Side-chain swaps in a minibinder against a Lampyridae bZIP domain-containing protein

Target sequence: MPHDHRKERKILPPLSPGPVLDISDDELVTISVRDLNRQLKLRGLTREEIVRMKQRRRTLKNRGYAASCRIKRIEQKDELETEKTQEWKDIEVMHDDLQEMKNEVNILKNRFEALKKFALNNKIPIPPDLQTL

Starting binder sequence: ARFSSEFSSILREFFPDIDVFEKTFEKFEKIWNYIIKSYKKSDGGDTDDEEDLEFFKEDVELYHRRGERRRRRFRRFLRL

In silico complex, binder last:
């Protein structure tokens, strides 16, 4: 009787082909139990087929298929970060517009004083409510 | 698409600066309108004064166009 029980993961046998369903092994492992049950019901599986699909999910998880799912989650995180990057770019454009507006406020203040000098030179009295910005 | 809650909050912090510009320009336009109306009622004025008035008119038109462009841009961002 061989005594080699301790390290039994050298080579795993190939899994049988999946059922005829359009659900991939990756989707099978990553979706929630609730969504899995809904998907299997929608496709009209028999109760025996449902049991086999749930067993396949457990087998795939036990073989470390979760590492592939973690890589997929990293890809989804990158998509969310791209959306955030676009929002920050929009904020940067907005910030540049506001800095330009601040400069224009200063220019308008200078133009306002020049306009008051024009009025003085032409003897046009300025009402008190228009004497300041 | 809709801006996130955090993004919308950041955009709203810019409103005071927008308000400052709008009020500053509104006041400038009011004094401009008053002066041009008063100047046209007077018989005084020479060619240099009329050139100065045209210069100020160009400023008013420029800042009207810039203000309208910016208001369209900011409203678009806020609705998203």
């Amino acid at each position: 009787m061989p005594h080699d029980h301790r390290k039994e993961r050298k080579i795993l046998p190939p899994l049988s082909p999946g059922p005829v369903l359009d659900i991939s092994d990756d989707e099978l492992v990553t979706i929630s139990v609730r969504d899995l049950n809904r998907q299997l019901k929608l496709r009209g599986l028999t109760r025996e087929e449902i049991v086999r699909m749930k067993q396949r999910r457990r087998t795939l998880k036990n073989r470390g298929y979760a590492a592939s799912c973690r890589i997929k989650r990293i890809e989804q995180k990158d998509e969310l970060e791209t959306e955030k990057t676009q929002e920050w770019k929009d904020i940067e454009v907005m910030h540049d517009d506001l800095q330009e507006m601040k400069n224009e406020v200063n220019i308008l203040k200078n133009r306002f004083e020049a306009l008051k000098k024009f009025a003085l030179n032409n003897k046009i009295p300025i009402p008190p409510d228009l004497q300041t910005l | 698409a809709r801006f996130s809650s955090e993004f919308s909050s950041i955009l709203r912090e810019f409103f005071p600066d927008i308000d400052v510009f709008e009020k500053t320009f509104e006041k400038f336009e009011k004094i401009w309108n008053y002066i041009i109306k008063s100047y046209k009622k007077s018989d005084g004025g020479d060619t240099d004064d009329e050139e100065d008035l045209e210069f100020f008119k160009e400023d008013v038109e420029l800042y009207h166009r810039r203000g309208e462009r910016r208001r369209r841009r900011f409203r678009r961002f806020l609705r998203l």

The site runs along the target's helical stretch from Glu87 to Asn122 and into the tail beyond it. The binder lays two helices against this surface. Residues numbered up to 80 below belong to the binder, and higher numbers to the target. All structures and effects described here are predictions from a structural model, unverified by experiment. Each variant is made from, and compared with, the incumbent, the best design so far.

1. Consider Phe28 to Ser with Phe55 to Ala, which greatly worsens predicted binding. Phe28 lies against the target's Leu108, Arg111, Phe112 and Leu115, and Phe55 against Arg111. Neither small replacement keeps a steady contact. Losing this aromatic cover probably explains the decline, though the two swaps cannot be separated here.

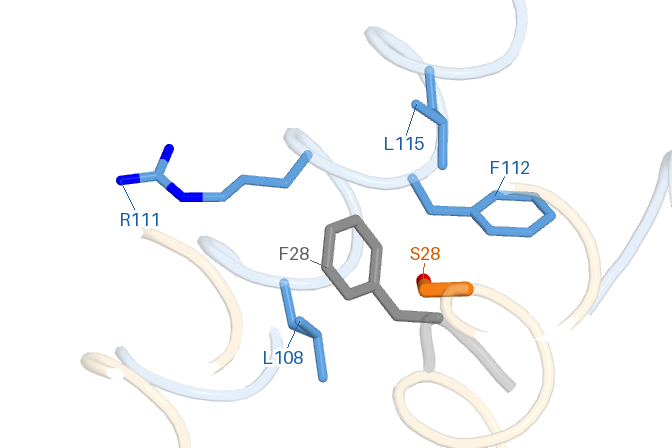
Phe28 to Ser, with the old side chain gray, the new one orange and the target's Leu108, Arg111, Phe112 and Leu115 blue. Each close-up shows one of several predicted models, with close polar atoms joined by dashes; only those that persist from model to model count as bonds in the text.

2. The bottom line on Ile31 to Phe with Asp59 to Trp is poorer predicted binding. Phe31 keeps the isoleucine's contacts with the target's Phe112, Ile126 and Leu130 and adds Leu115 and Lys116. Trp59 trades a salt bridge with Arg111 for packing against Ile107, Leu108 and Arg111. Binder Ile35 meanwhile loses Leu115 and Ala119, so the added bulk may displace existing packing.

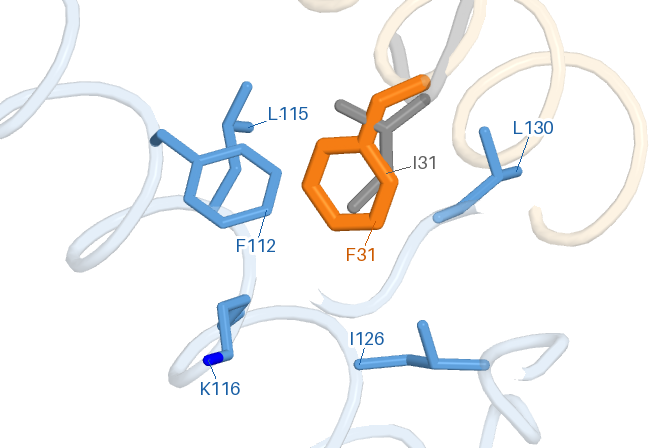
Ile31 to Phe, with target Phe112, Leu115, Lys116, Ile126 and Leu130.

3. Two changes are made to the binder, Asp59 to Leu and Arg70 to Gln, and predicted binding declines. Leu59 touches the target's Arg111 but cannot pair with its charge. Gln70 still rests on Met101 but gives up the arginine's salt bridges to Glu100 and Glu104. Either loss of charge pairing could be responsible.

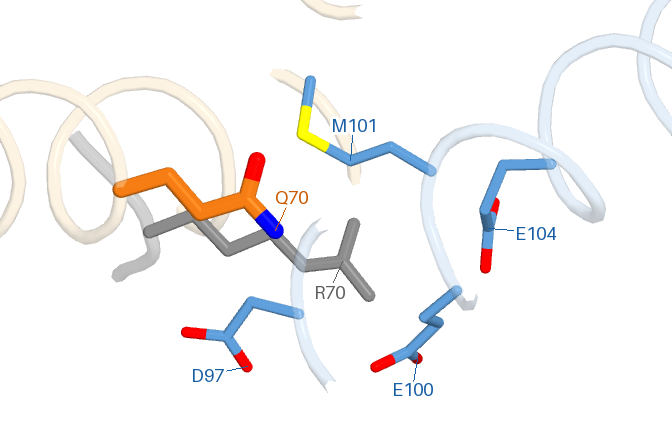
Arg70 to Gln, with target Asp97, Glu100, Met101 and Glu104.

4. Consider Leu53 to Ile, which leaves predicted binding about the same. Both isomers sit against the target's Phe118 from the binder's second helix, suggesting that this contact is indifferent to where the side chain branches. The incumbent keeps leucine.

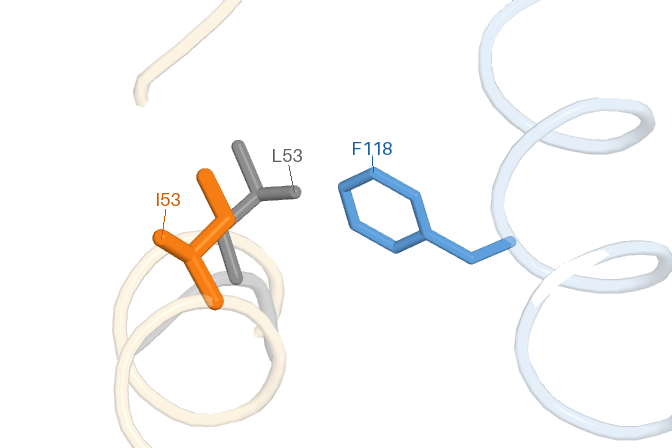
Leu53 to Ile, with target Phe118.

5. For Phe14 to Gln with Arg70 to Phe, the result is poorer modelled binding. Gln14 keeps the target's Leu98 and hydrogen-bonds to Lys102, but loses Ile91, Met94 and His95. Phe70 lies against Asp97 and Met101, without the bridges to Glu100 and Glu104. A polar group now faces a largely hydrophobic patch and a nonpolar ring faces an acidic one, both plausible mismatches.

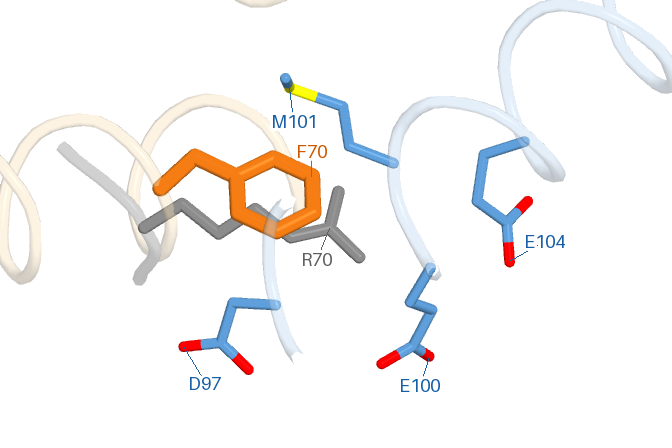
Arg70 to Phe, with target Asp97, Glu100, Met101 and Glu104.

6. The binder receives Phe3 to Pro and Asp59 to Gln, and predicted binding improves. Position 3, in the N-terminal loop, only grazes the target before and after. At position 59, the salt bridge with the target's Arg111 gives way to a hydrogen bond plus packing, which the longer glutamine can supply together. That may be the gain, although a contribution from proline is not excluded. Both swaps are carried forward in the new incumbent.

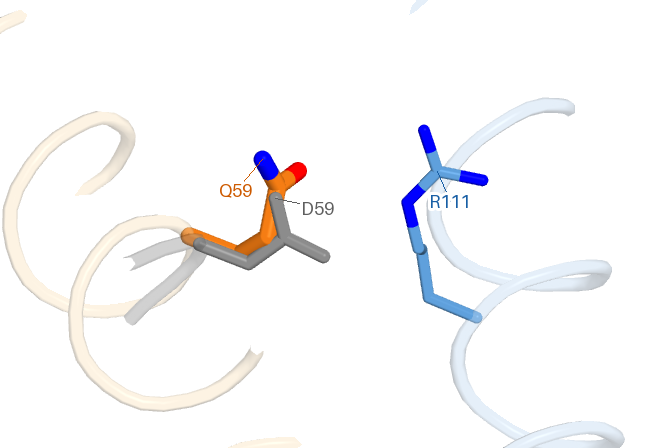
Asp59 to Gln, with target Arg111.

7. Consider Gln59 to Ala, which worsens predicted binding. Alanine still touches the target's Arg111 but cannot hydrogen-bond to it, and binder Phe21 loses Glu104 and Leu108. This lone swap supports a role for the glutamine side chain, probably through its amide and reach.

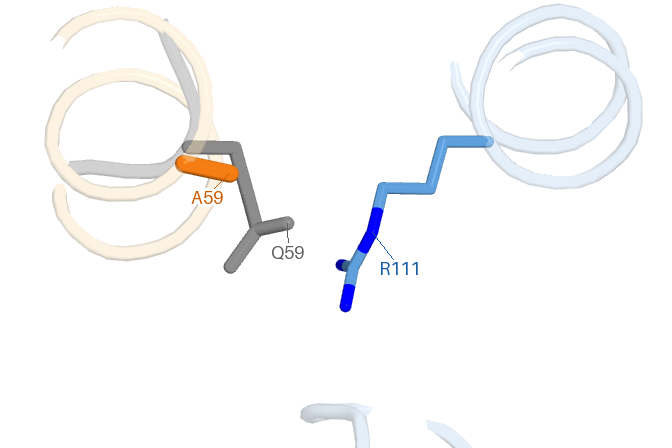
Gln59 to Ala beside target Arg111, with the old binder laid onto the new pose.

8. The bottom line on Arg66 to Tyr is weaker predicted binding. Arg66 lies against the target's Glu104 and forms a salt bridge with it, whereas tyrosine finds no steady partner. Binder Arg70 also loses its bridge to Glu100. This acidic patch appears to favor a long, positively charged side chain.

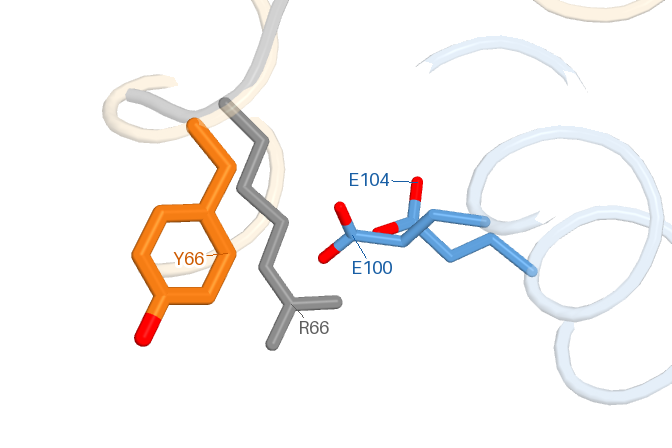
Arg66 to Tyr, with target Glu100 and Glu104.

9. One change is made, Phe7 to Tyr, and predicted binding is essentially unchanged. Either ring contacts the target's Glu87, Asp90 and Ile91. The added hydroxyl seems tolerated in these partly polar surroundings but makes no new hydrogen bond to the target. Phenylalanine stays.

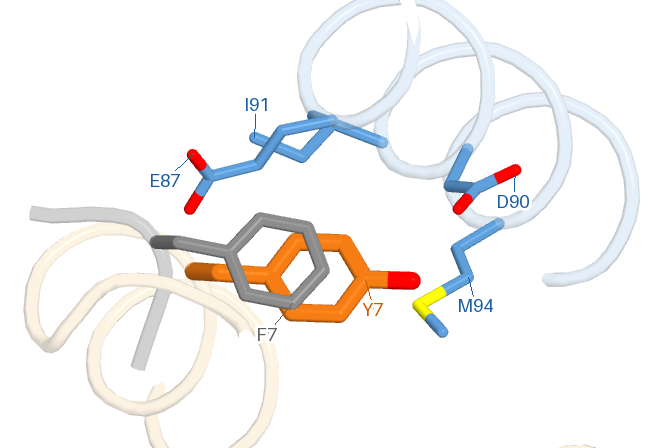
Phe7 to Tyr, with target Glu87, Asp90, Ile91 and Met94.

10. Consider Phe56 to Trp, which sharply worsens predicted binding. Tryptophan retains the target's Ala114 and Leu115 and adds Arg111, so the contacts alone do not explain the drop. One possibility is that the space here suits a plain phenyl ring and accommodates the larger indole poorly.

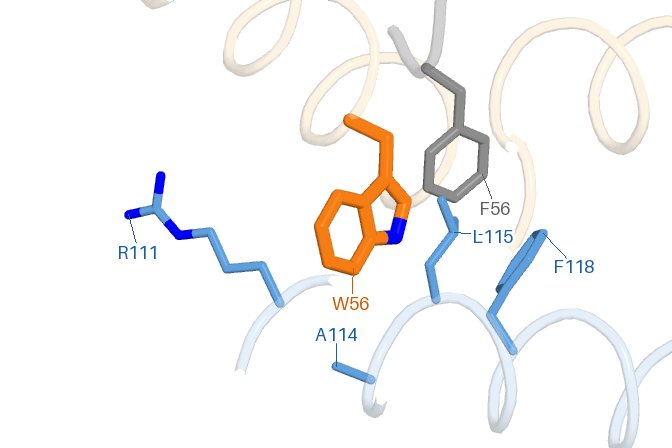
Phe56 to Trp, with target Arg111, Ala114, Leu115 and Phe118.

11. For Arg2 to Ile with Phe56 to Tyr, the result is much poorer predicted binding. Ile2 settles against the target's Glu87, which the arginine only brushes, while Tyr56 keeps Leu115 but loses Ala114. Binder Phe7 and Ile10 also lose Glu87 and Ile91, respectively. A tight fit at position 56 would agree with variant 10, but the loop swap may share the cost.

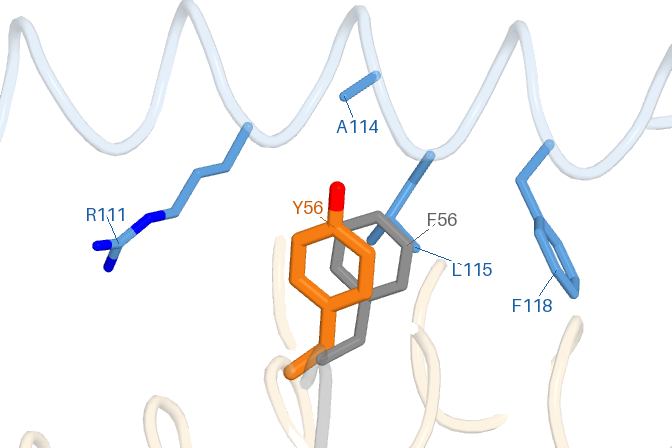
Phe56 to Tyr, with target Arg111, Ala114, Leu115 and Phe118.

12. The binder receives Ser4 to Ile and Arg66 to Tyr, and predicted binding falls steeply. Ser4 hydrogen-bonds to the target's Glu87 through both backbone and side chain, whereas isoleucine scarcely reaches it. Tyr66 again forfeits the bridge to Glu104. The decline exceeds that of Tyr66 alone in variant 8, suggesting that the serine's hydrogen bonds also matter.

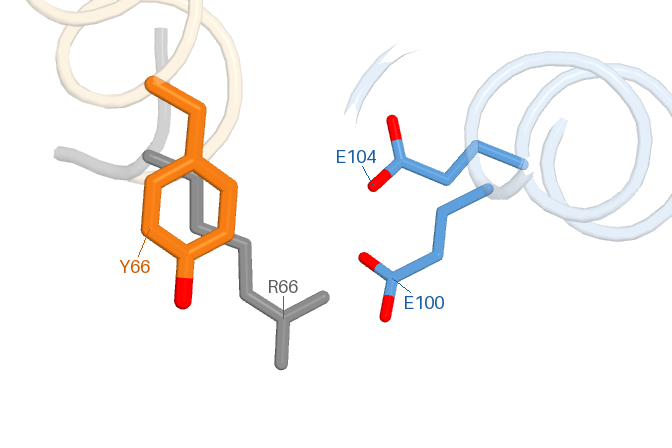
Arg66 to Tyr, with target Glu100 and Glu104.

13. Consider Phe14 to Leu with Leu53 to Ile, which worsens predicted binding. In the incumbent, Phe14 rests on the target's Met94 and Leu98, but leucine holds no steady contact. Ile53 keeps Phe118 and was neutral alone in variant 4, making position 14 the likelier cause. Hydrophobicity without the ring's reach seems insufficient there.

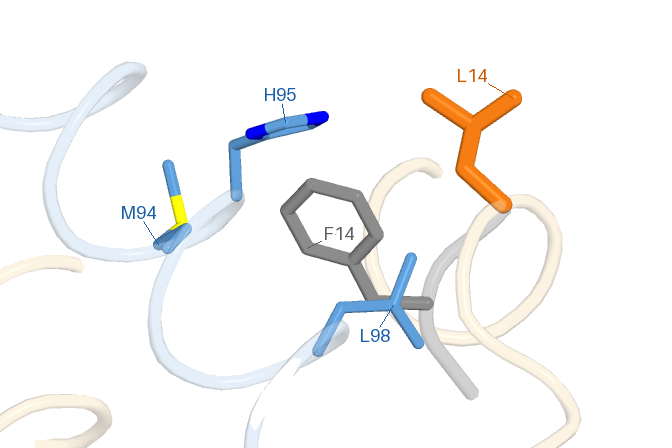
Phe14 to Leu, with target Met94, His95 and Leu98.

14. The bottom line on Phe55 to Asn with Arg66 to Glu is far poorer predicted binding. Asn55 loses the ring's contact with the target's Arg111. Glu66 loses the bridge to Glu104, and binder Arg70 lets go of Glu100. Repulsion between the new carboxylate and the target's acidic patch may compound the lost packing, but the swaps' shares are unresolved.

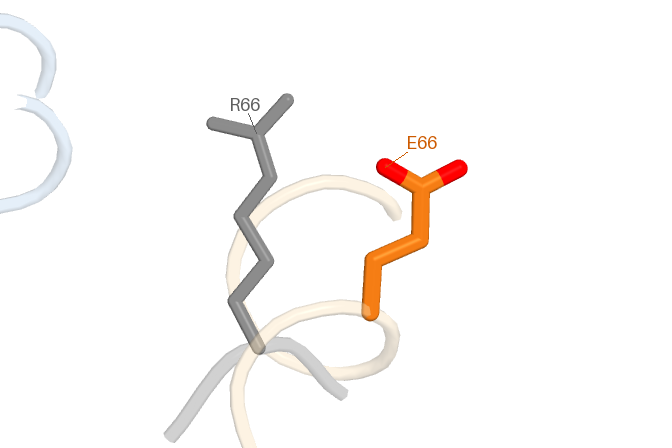
Arg66 to Glu, with the old binder laid onto the new pose and no target residue close enough to be drawn.

15. One change is made, Asp17 to Gln, and predicted binding improves. In the incumbent, Asp17 touches only the target's Leu98, while glutamine spans Leu98, Met101 and Lys102. Binder Glu13 gains Leu98 and a salt bridge with Lys102, and Ile10 gains Met94. A longer, neutral side chain probably suits this partly hydrophobic surface better. The swap is carried forward in the new incumbent.

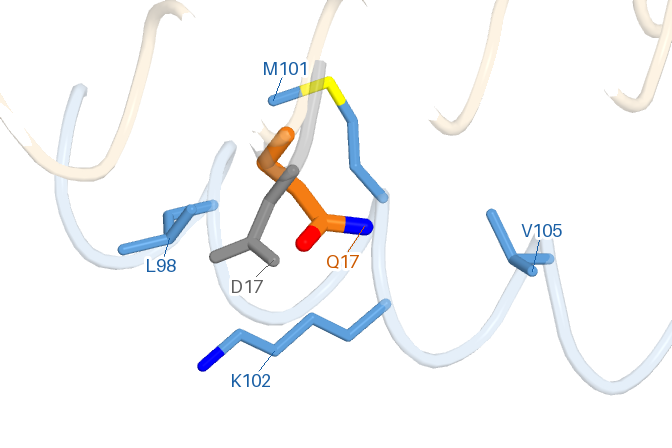
Asp17 to Gln beside target Leu98, Met101, Lys102 and Val105, with the old binder laid onto the new pose.

16. Consider Phe14 to Gln with Phe56 to Asn, which greatly worsens predicted binding. Phe14 now covers the target's Met94, Asp97, Leu98 and Met101, of which glutamine keeps only Leu98. Asn56 leaves Ala114 and Leu115 and merely grazes Arg111. Each binder helix loses a hydrophobic contact surface, and both losses probably contribute.

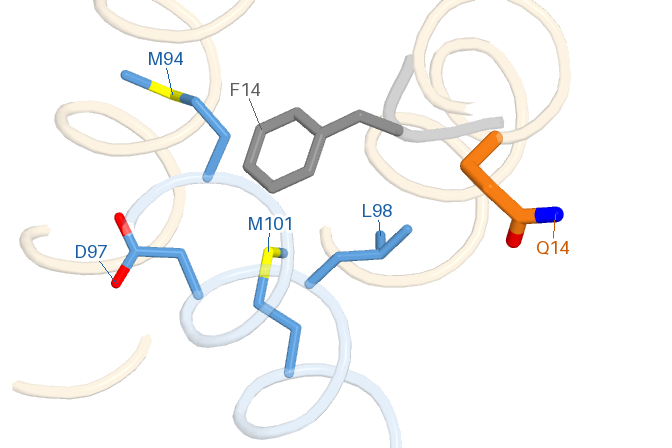
Phe14 to Gln, with target Met94, Asp97, Leu98 and Met101.

17. For Phe28 to Ser with Asp52 to Lys, the result is weaker predicted binding. Serine makes only glancing contact with the target's Leu108, Phe112 and Leu115, and Lys52 loses the aspartate's contact with Phe118. As in variant 1, serine seems too small to replace the ring. The decline is milder here, but the partner swap and the incumbent both differ.

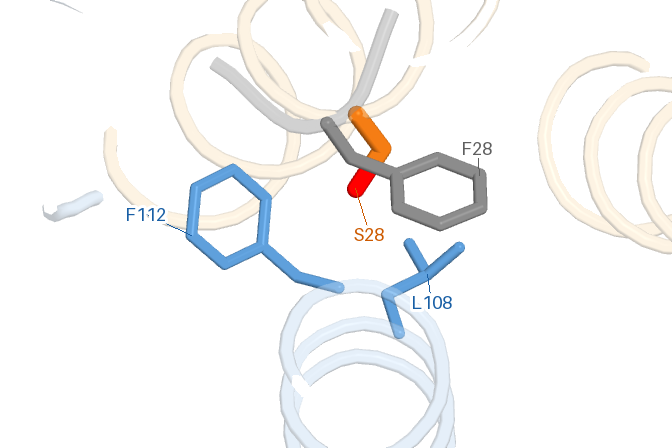
Phe28 to Ser beside target Leu108 and Phe112, with the old binder laid onto the new pose.

18. The binder receives Glu6 to Val, and predicted binding stays about level. Both side chains lie against the target's Trp88, while binder Leu11 loses Met94. Making this end of the interface more hydrophobic brings no evident gain, and glutamate stays.

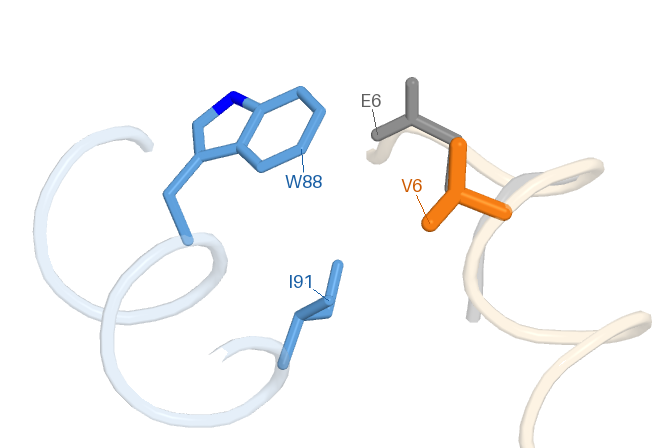
Glu6 to Val, with target Trp88 and Ile91.

The best design overall is variant 15, which carries Phe3 to Pro, Asp17 to Gln and Asp59 to Gln. It is predicted to bind better than the starting design, and its interface is modelled with confidence.

Final binder sequence: ARPSSEFSSILREFFPQIDVFEKTFEKFEKIWNYIIKSYKKSDGGDTDDEEDLEFFKEQVELYHRRGERRRRRFRRFLRL

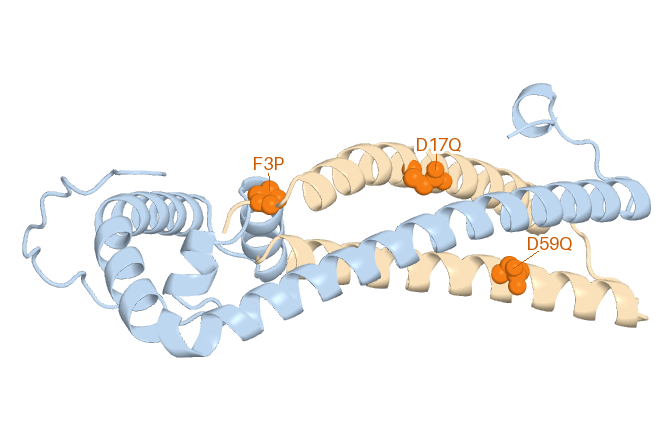
The final complex, with the target pale blue, the binder pale orange and the side chains that differ from the start as orange spheres.

The predictions favor phenylalanine along the target's hydrophobic stripe: binder position 14 over Met94 and Leu98, position 28 over Leu108, Phe112 and Leu115, and position 56 over Ala114 and Leu115. They also favor keeping Phe55 against Arg111, although the evidence at 14, 28 and 55 comes only from paired swaps. At position 56, even tryptophan is strongly disfavored.

Among polar contacts, the predictions favor glutamine at 17, beside the target's Leu98, Met101 and Lys102, and at 59, where it both packs against and hydrogen-bonds to Arg111. They favor arginine at 66, and less directly at 70, facing Glu100 and Glu104, and a hydrogen-bonding serine at 4 beside Glu87. Positions 6, 7 and 53 tolerate the swaps tried without predicted benefit. The changes to avoid are shrinking the central rings or making them polar, removing positive charge opposite the acidic patch, and adding bulk merely to touch more of the target.